The surface this binder covered lies on the rhodanese-like domain-containing protein of Malacoplasma iowae. It takes in a helix near the N-terminus, the loop that follows it, a neighbouring loop and the C-terminal helix, and it mixes hydrophobic side chains with polar and charged ones. The binder was a nanobody (VHH) of 126 residues.

Target sequence: MKNITWKSVLEKQNKDNVIVDIRDKETFDQLKINNDVINLNKDMIDNNQINLDKSKKYYIYCNRGMKSKEITEKLSKMGYDTSNIEGGYQEYIKNKK

Starting nanobody: QVQLQESGGGLVQAGGSLRLSCAASGNTQSIITTGWYRQAPGKERELVASITLFDSAYYADSVKGRFTISRDNAKNTVYLQMNSLKPEDTAVYYCAAKSGLRGRGLRPSEDEYDYWGQGTQVTVSS

Modelled complex:
Amino acid sequence: MKNITWKSVLEKQNKDNVIVDIRDKETFDQLKINNDVINLNKDMIDNNQINLDKSKKYYIYCNRGMKSKEITEKLSKMGYDTSNIEGGYQEYIKNKK
Amino acid sequence: QVQLQESGGGLVQAGGSLRLSCAASGNTQSIITTGWYRQAPGKERELVASITLFDSAYYADSVKGRFTISRDNAKNTVYLQMNSLKPEDTAVYYCAAKSGLRGRGLRPSEDEYDYWGQGTQVTVSS
């Protein structure tokens, strides 16, 4: 399983890299970090409604980076190129306070 | 919607220093990268330096070691400290901000910046 920091995400970000929020829809709608982030919540994953492009790289985050580790590994086993963002949403907003 | 205002430009003798400020207002929480560009008469606008919200910085080769970009998050302001100024640094300096996560984070293409300031003139006399 691959891990990455937010700092490195921004340094490596390009058009073929996508940031994914795996929190529930309500949390995503209210607290997404950016309009370019996509939501892939638990309901979508459980119902096998994963509409991702296998040619892209995905940076995955949840609230604190713990639940996203499991999802990152699951998506990697399905053939996606995924990395877990350490510290998740809480680490992202730390410097914005 | 974000608005950017540059300040700190002016006339300075070669070898001198200036500090440019880029004050942001509006939805400043959305900014992920701020860049300084410059355009001399008859030349294309070029990236001078950029900084991410996690303080990763890039510098053009022509200014490395002389210019320093920094952030003051409490004031929603990005600074460009310009030391050892040369006549070839004479230009209008523009602040630009990127809110989107599409494209590059540290060195966005010029067209990936969503907001631009009006510019501040820097003139370096010999």

All structures and outcomes here were computed from predicted interfaces, and none was measured. Residues are numbered sequentially along each chain, without an antibody numbering scheme. Every mutation was in the binder, and each variant was built on and compared with the baseline, meaning the best design up to that point.

At the start, the binder's CDR2 laid T52, L53 and F54 against target L10, with the latter two also reaching target Y92. CDR3 relied largely on its backbone, which hydrogen-bonded to target L10, Q13, N14, N34 and D36.

For F54Y, G100T and L106E together, the computed binding was far weaker. F54 had rested against target W6, K7, L10 and Y92, G100 had grazed target N34 and D36, and L106 had shared a backbone hydrogen bond with target L10. The variant could not be placed reliably on the target, so its new contacts were unknown and no single mutation could be blamed.

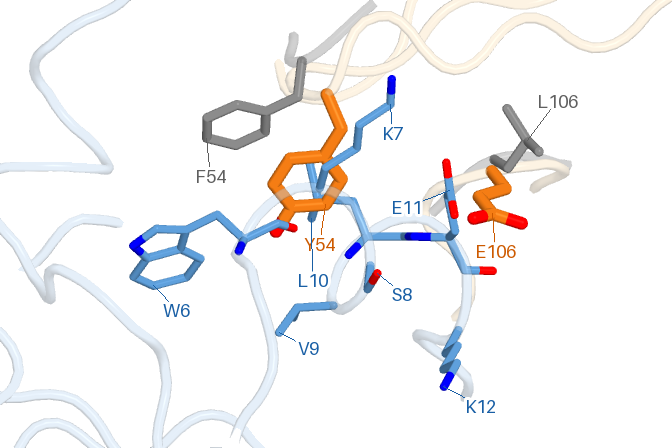
F54Y and L106E overlaid on the earlier pose near target W6, K7 and L10, with old side chains gray, new ones orange and target residues blue. In every panel, a dashed line is a polar contact in that particular model; the text counts only contacts that most of the models share.

S99L did essentially nothing to predicted binding. This CDR3 position bonded to target N34 through its backbone, which leucine did just as serine had. A backbone bond between binder G103 and target N14 disappeared, and the starting design remained the baseline.

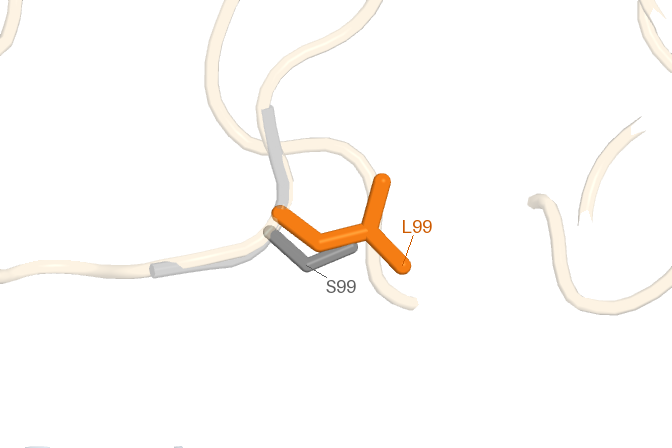
S99L, with no target residue near enough to be drawn.

With S99T, L101M and G103E, modelled recognition of the target improved. T99 kept the backbone bond to target N34. M101 gave up leucine's contacts with target Q13 and I19, kept those with N34 and D36, and reached I33 and Y92. E103 traded a backbone bond to target N14 for contact with target K15. Nearby, binder R104 gained contacts with target V9 and L10, while L106 lost its bond to target L10. A flexible methionine among hydrophobic groups and an acid beside a lysine were both plausible gains, though neither was isolated. All three mutations were carried forward.

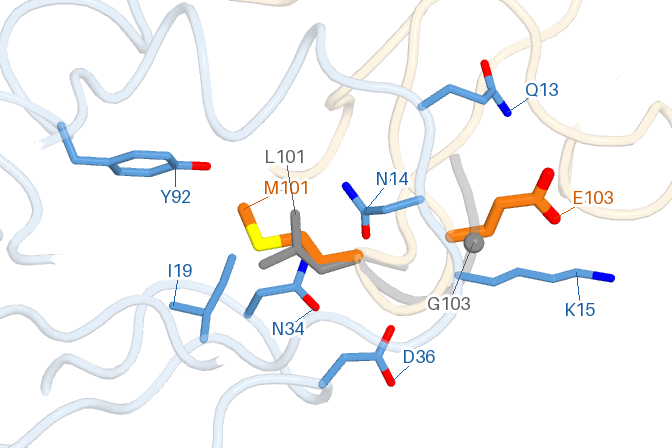
L101M and G103E among target K15, I19, N34, D36 and Y92.

Once Q29Y, R102Y and P108L were added, the binder was predicted to hold the target far more loosely. R102 had made a backbone bond to target D36, whereas Q29 and P108 had only brushed target K96 and Q13, respectively. No dependable complex emerged, and those modest contacts did not explain so large a loss.

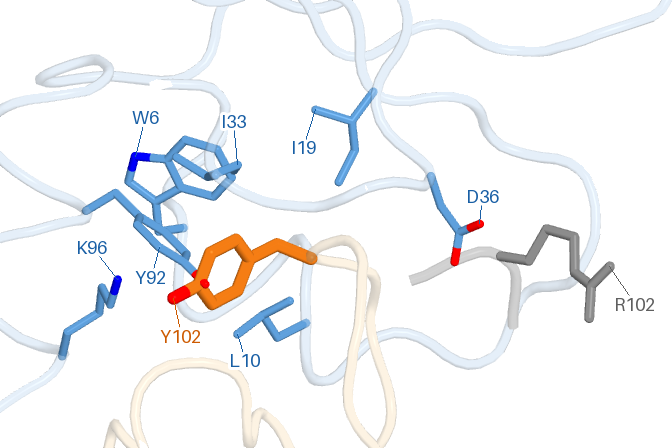
R102Y overlaid on the earlier pose, with target I19, I33, D36 and Y92.

The expected affinity of S56Y fell far below the baseline. In CDR2, serine had sat against target E11 and hydrogen-bonded to it. Tyrosine also carries a hydroxyl, but at the end of a large ring, so it probably could not serve the same partner. The model gave no trustworthy pose in which to check this.

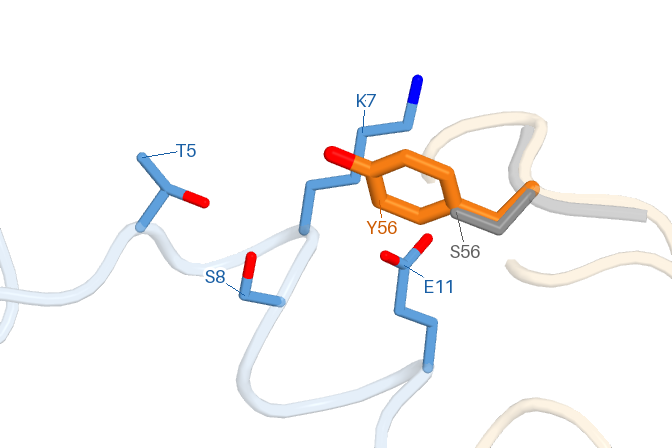
S56Y overlaid on the earlier pose beside target K7, S8 and E11.

Under T99H, the modelled interaction was strongly disfavoured. The backbone bond to target N34 survived, but binder R104 lost its bond to the backbone of target V9 and its contact with V9 and L10. Since leucine had been tolerated here earlier, size alone seemed an unlikely cause; histidine may have shifted the way CDR3 lay.

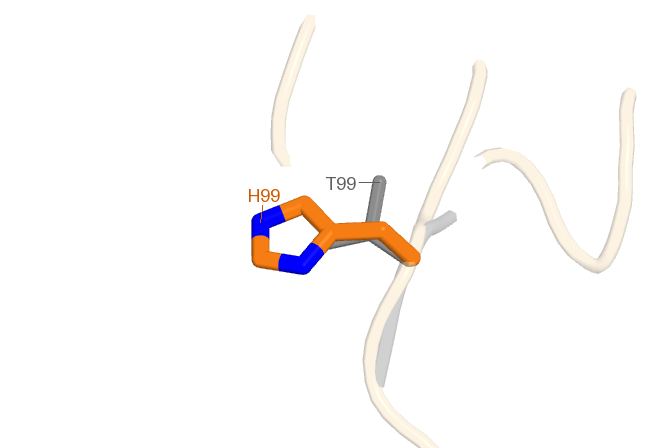
T99H, shown without target residues because none lies close enough.

Computed binding for Q29L, R104L and L106P was much weaker, with no reliable placement. R104 had hydrogen-bonded to target V9, N14 and N17, L106 had leaned on target E11, and Q29 had scarcely met target K96. Leucine has no polar side-chain atoms and proline restricts the backbone, so either CDR3 mutation could have disturbed the loop.

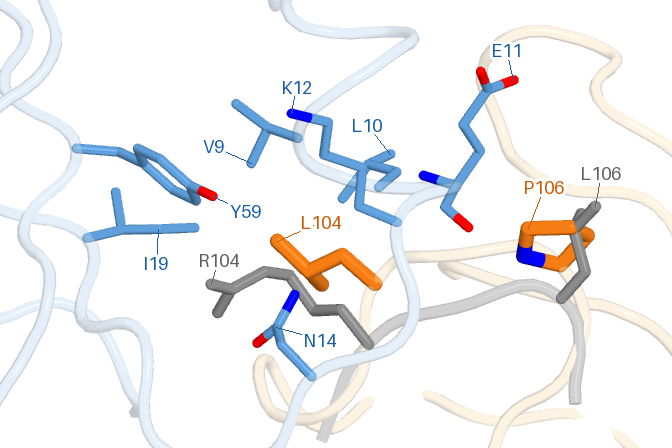
R104L and L106P overlaid on the earlier pose near target V9, L10, E11 and N14.

I32S, F54M and P108R together sharply reduced predicted binding and left the pose uncertain. I32 in CDR1 had touched target L10, F54 had covered target W6, K7, L10, Y92 and N95, and P108 had skimmed target Q13. Thinner hydrophobic cover around target L10 was a reasonable explanation, although the effects could not be separated.

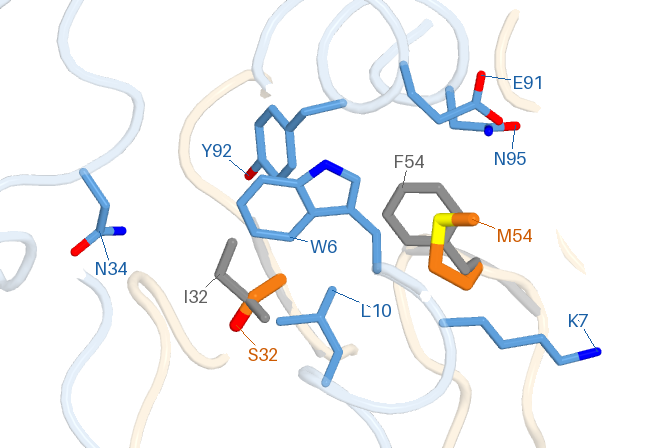
F54M and I32S overlaid on the earlier pose with target W6, K7, L10 and Y92.

With P108L alone, modelled recognition was about equal to the baseline. Leucine, like proline, hardly reached target Q13. Binder L106 gained a backbone bond to target Q13 while G105 lost one to target K12. The mutation was not kept, but its neutrality suggested that the earlier loss with Q29Y and R102Y involved at least one of those tyrosines.

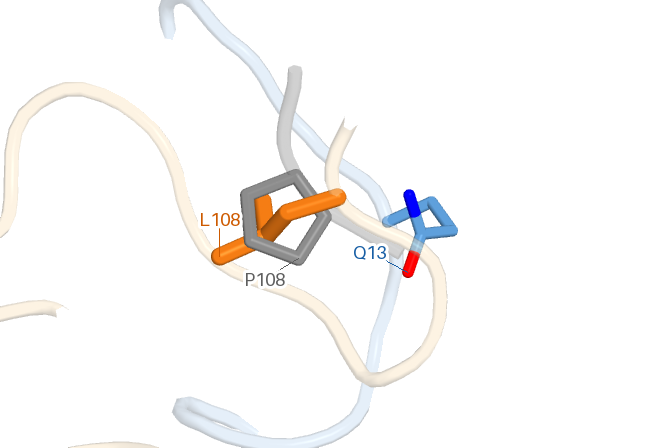
P108L beside target Q13.

With G100F in place, the binder was expected to bind far more loosely. Glycine had lain at the edge of target N34 and D36, and the variant had no credible pose. A large hydrophobic ring probably suited this polar spot poorly, or altered the path of the loop.

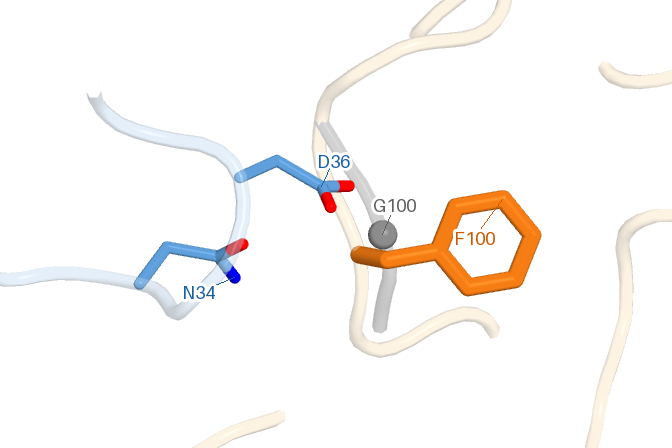
G100F next to target N34 and D36.

Predicted affinity for F54V, S56E and S109K declined steeply, and no pose could be trusted. Valine removed the ring that had spanned both target helices. Glutamate replaced the serine bonded to target E11, presumably bringing like charges together. S109 had made only glancing contact with target K15, but the share of each mutation remained unknown.

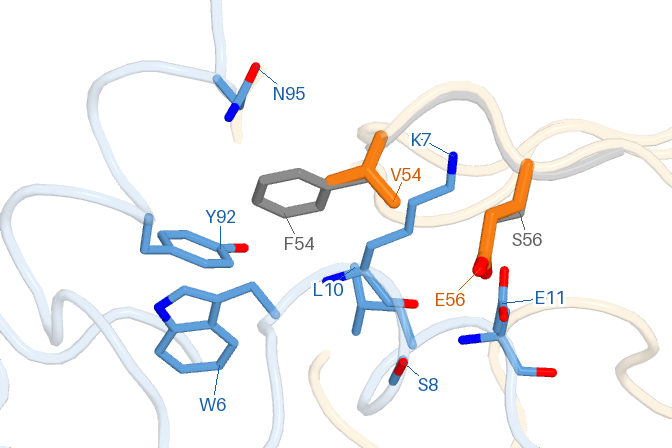
F54V and S56E overlaid on the earlier pose with target W6, L10, E11 and Y92.

Under R104T, the computed interaction was favoured. Arginine's packing against target V9, N14, N17 and I19 was lost, yet threonine still touched target L10, hydrogen-bonded to V9, N14 and N17, and added a bond to the backbone of K12. Binder N73, in the framework, gained a bond to the backbone of target K96, and binder L106 gained one to target Q13. A short polar side chain may have let the loop settle better while preserving its hydrogen bonding. R104T joined the baseline.

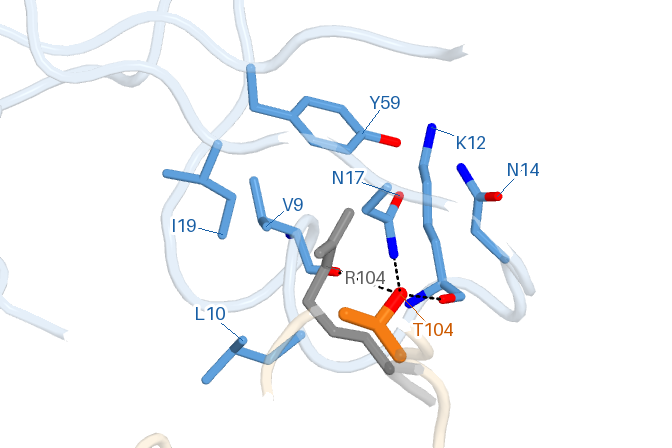
R104T among target V9, L10, K12, N14 and N17.

For F54L, computed binding was far weaker, and the binder had no well-defined position. This mutation isolated the phenylalanine that lay across target W6, K7, L10, Y92 and N95. Leucine is also hydrophobic, so the patch appeared to need the breadth or flatness of the ring.

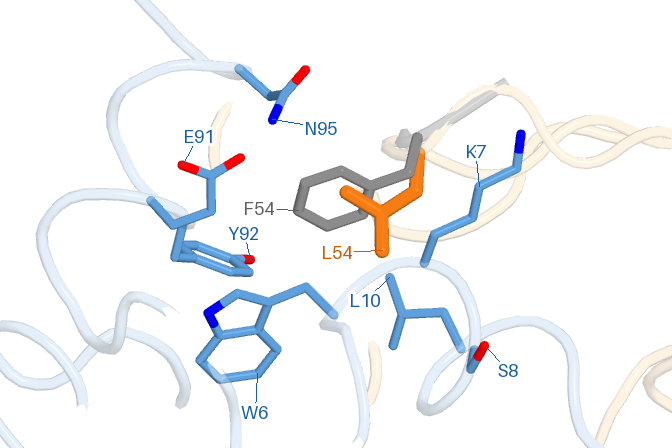
F54L overlaid on the earlier pose against target W6, K7, L10, Y92 and N95.

T52D, G100L and R102Y greatly reduced predicted binding, leaving no reliable complex to inspect. T52 had rested on target L10, G100 had bordered target N34 and D36, and the R102 backbone had bonded to target N17 and D36. A charge against leucine or hydrophobic bulk at position 100 could each have been costly. R102Y was never tested alone.

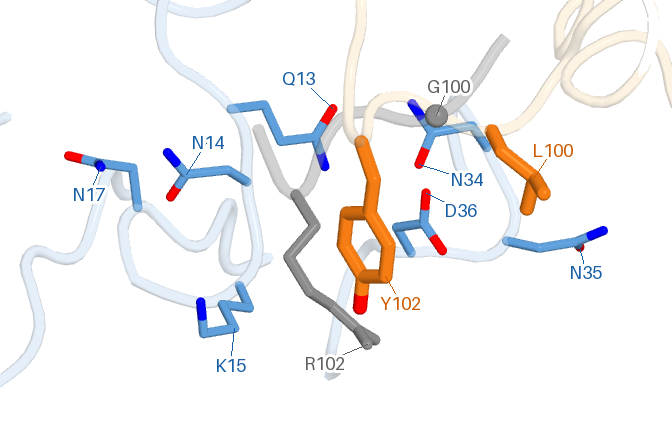
R102Y and G100L near target N14, N17, N34 and D36.

In the L53M variant, modelled recognition roughly matched the baseline. Methionine held on to target L10 and Y92 and extended to K96. Meanwhile binder T52 lost contact with target L10, and binder N73 exchanged its bond to target K96 for contact with K97. These shifts seemed to cancel, and leucine stayed.

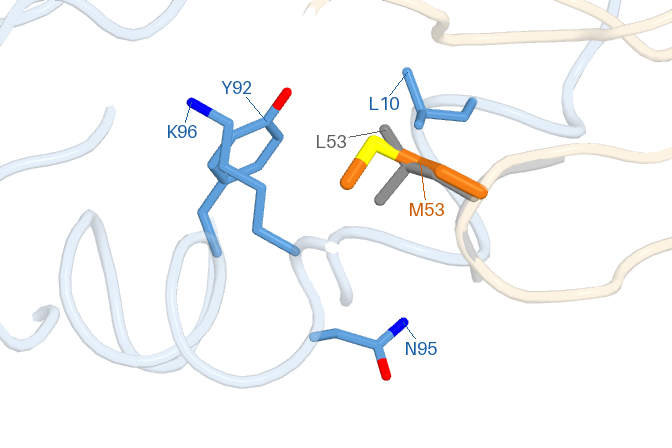
L53M with target L10, Y92, N95 and K96.

Carrying G100N, the binder was predicted to bind much as before. Asparagine only grazed target N34 and D36, as glycine had, although binder R102 lost its backbone bond to D36. The position could evidently take a modest, neutral polar side chain, but glycine was retained.

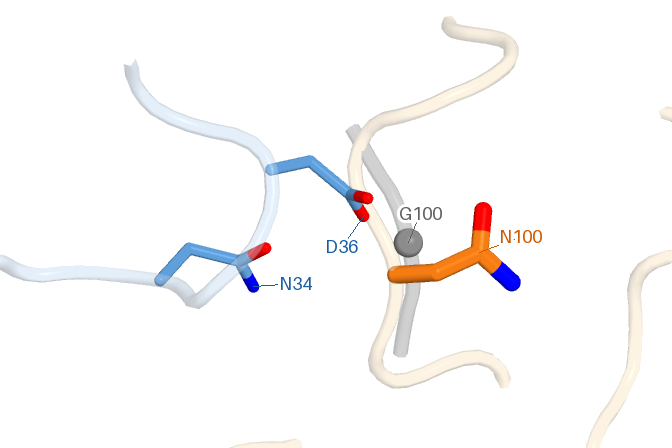
G100N beside target N34 and D36.

Expected affinity for G100E declined from the baseline. Unlike glycine, glutamate pressed against target D36, putting two negative charges close together. Given that neutral asparagine had been tolerated, repulsion was a likely cause, perhaps compounded by the extra length.

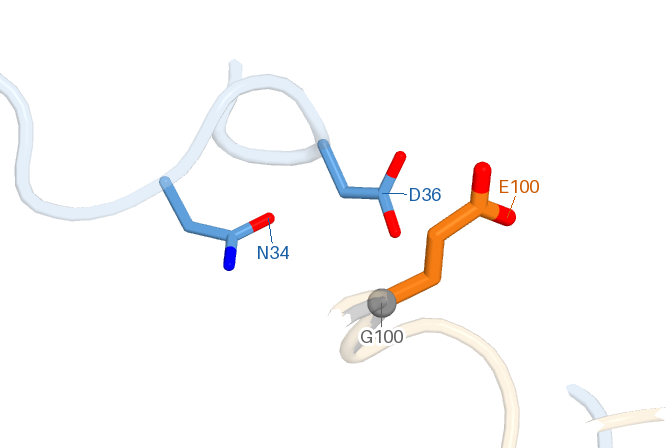
G100E alongside target N34 and D36.

Under T99G, E103G and T104L, the modelled interaction was heavily disfavoured. G99 kept the backbone bond to target N34, and G103 swapped contact with target K15 for a backbone bond to N14. L104 lost threonine's bonds to target V9, K12, N14 and N17 and its contact with L10, making only a backbone bond to Q13. Binder M101 also gained a bond to target Q13, but binder T52, N73 and G105 all lost contacts. The loss of the polar network at position 104 was a plausible contributor, though not an isolated one.

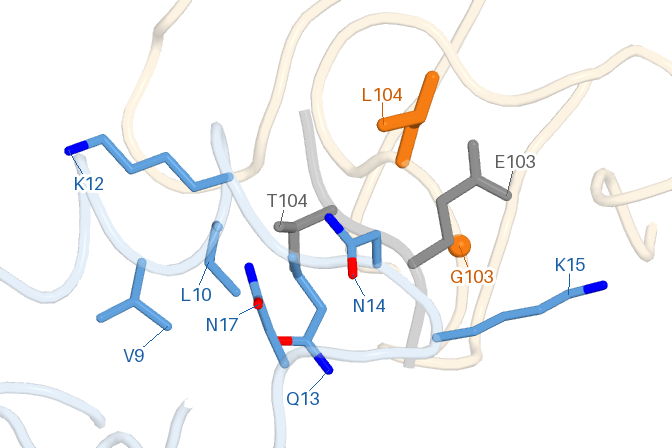
T104L and E103G near target V9, K12, Q13, N14, K15 and N17.

Computed binding for G105R was much weaker, with no dependable pose. Glycine had bonded backbone to backbone with target L10 and K12. So close an approach probably left little room for arginine, or required a conformation that glycine adopts more easily.

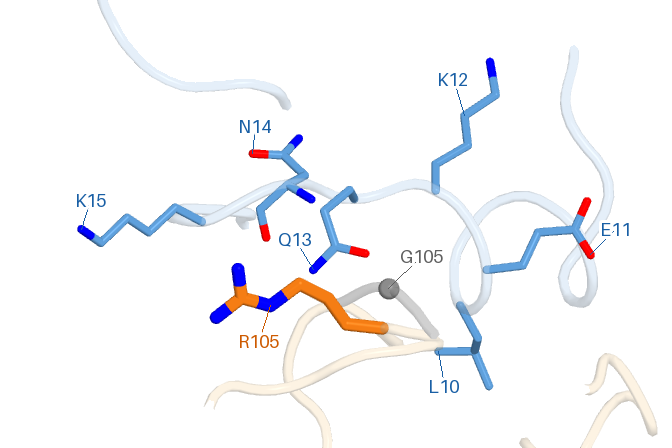
G105R overlaid on the earlier pose by target L10, E11, K12 and Q13.

The best design overall carried S99T, L101M, G103E and R104T, all in CDR3. It was predicted to bind better than the starting nanobody, and its interface was modelled with confidence.

Final nanobody: QVQLQESGGGLVQAGGSLRLSCAASGNTQSIITTGWYRQAPGKERELVASITLFDSAYYADSVKGRFTISRDNAKNTVYLQMNSLKPEDTAVYYCAAKTGMRETGLRPSEDEYDYWGQGTQVTVSS

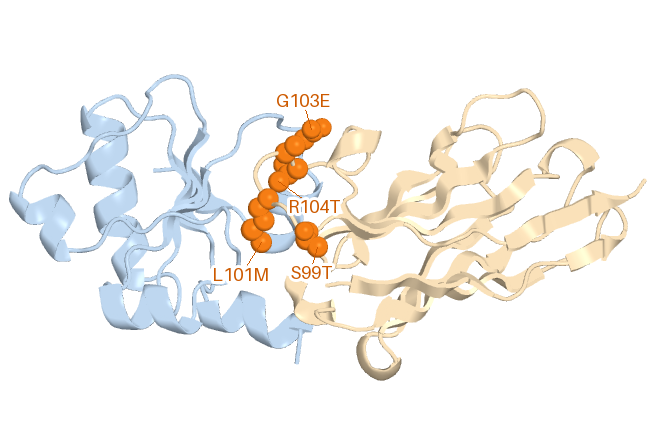
The whole final complex, with the target pale blue, the binder pale orange and the side chains that differ from the start as orange spheres.

The predictions favoured a binder that covered the hydrophobic patch around target W6, L10 and Y92. Phenylalanine at binder position 54 was central, since even leucine was a poor substitute, while position 53 accepted leucine or methionine. Binder I32 and T52 completed the cover, though neither was mutated alone. At the rim, a small hydrogen-bonding serine at position 56 suited target E11 far better than tyrosine.

Along the target's loops, the predictions favoured a CDR3 that could bond closely through its backbone, with threonine preferred to arginine at position 104 and glycine kept at 105. T99, M101 and E103 were favoured as a set, with methionine reaching target I33 and Y92 and glutamate lying beside target K15. Position 100 suited glycine or asparagine, and peripheral position 108 tolerated leucine. The changes to avoid, on these models, were removing the ring at 54, adding large side chains at 56, 100 or 105, placing histidine at 99, and setting an acid at 100 next to target D36.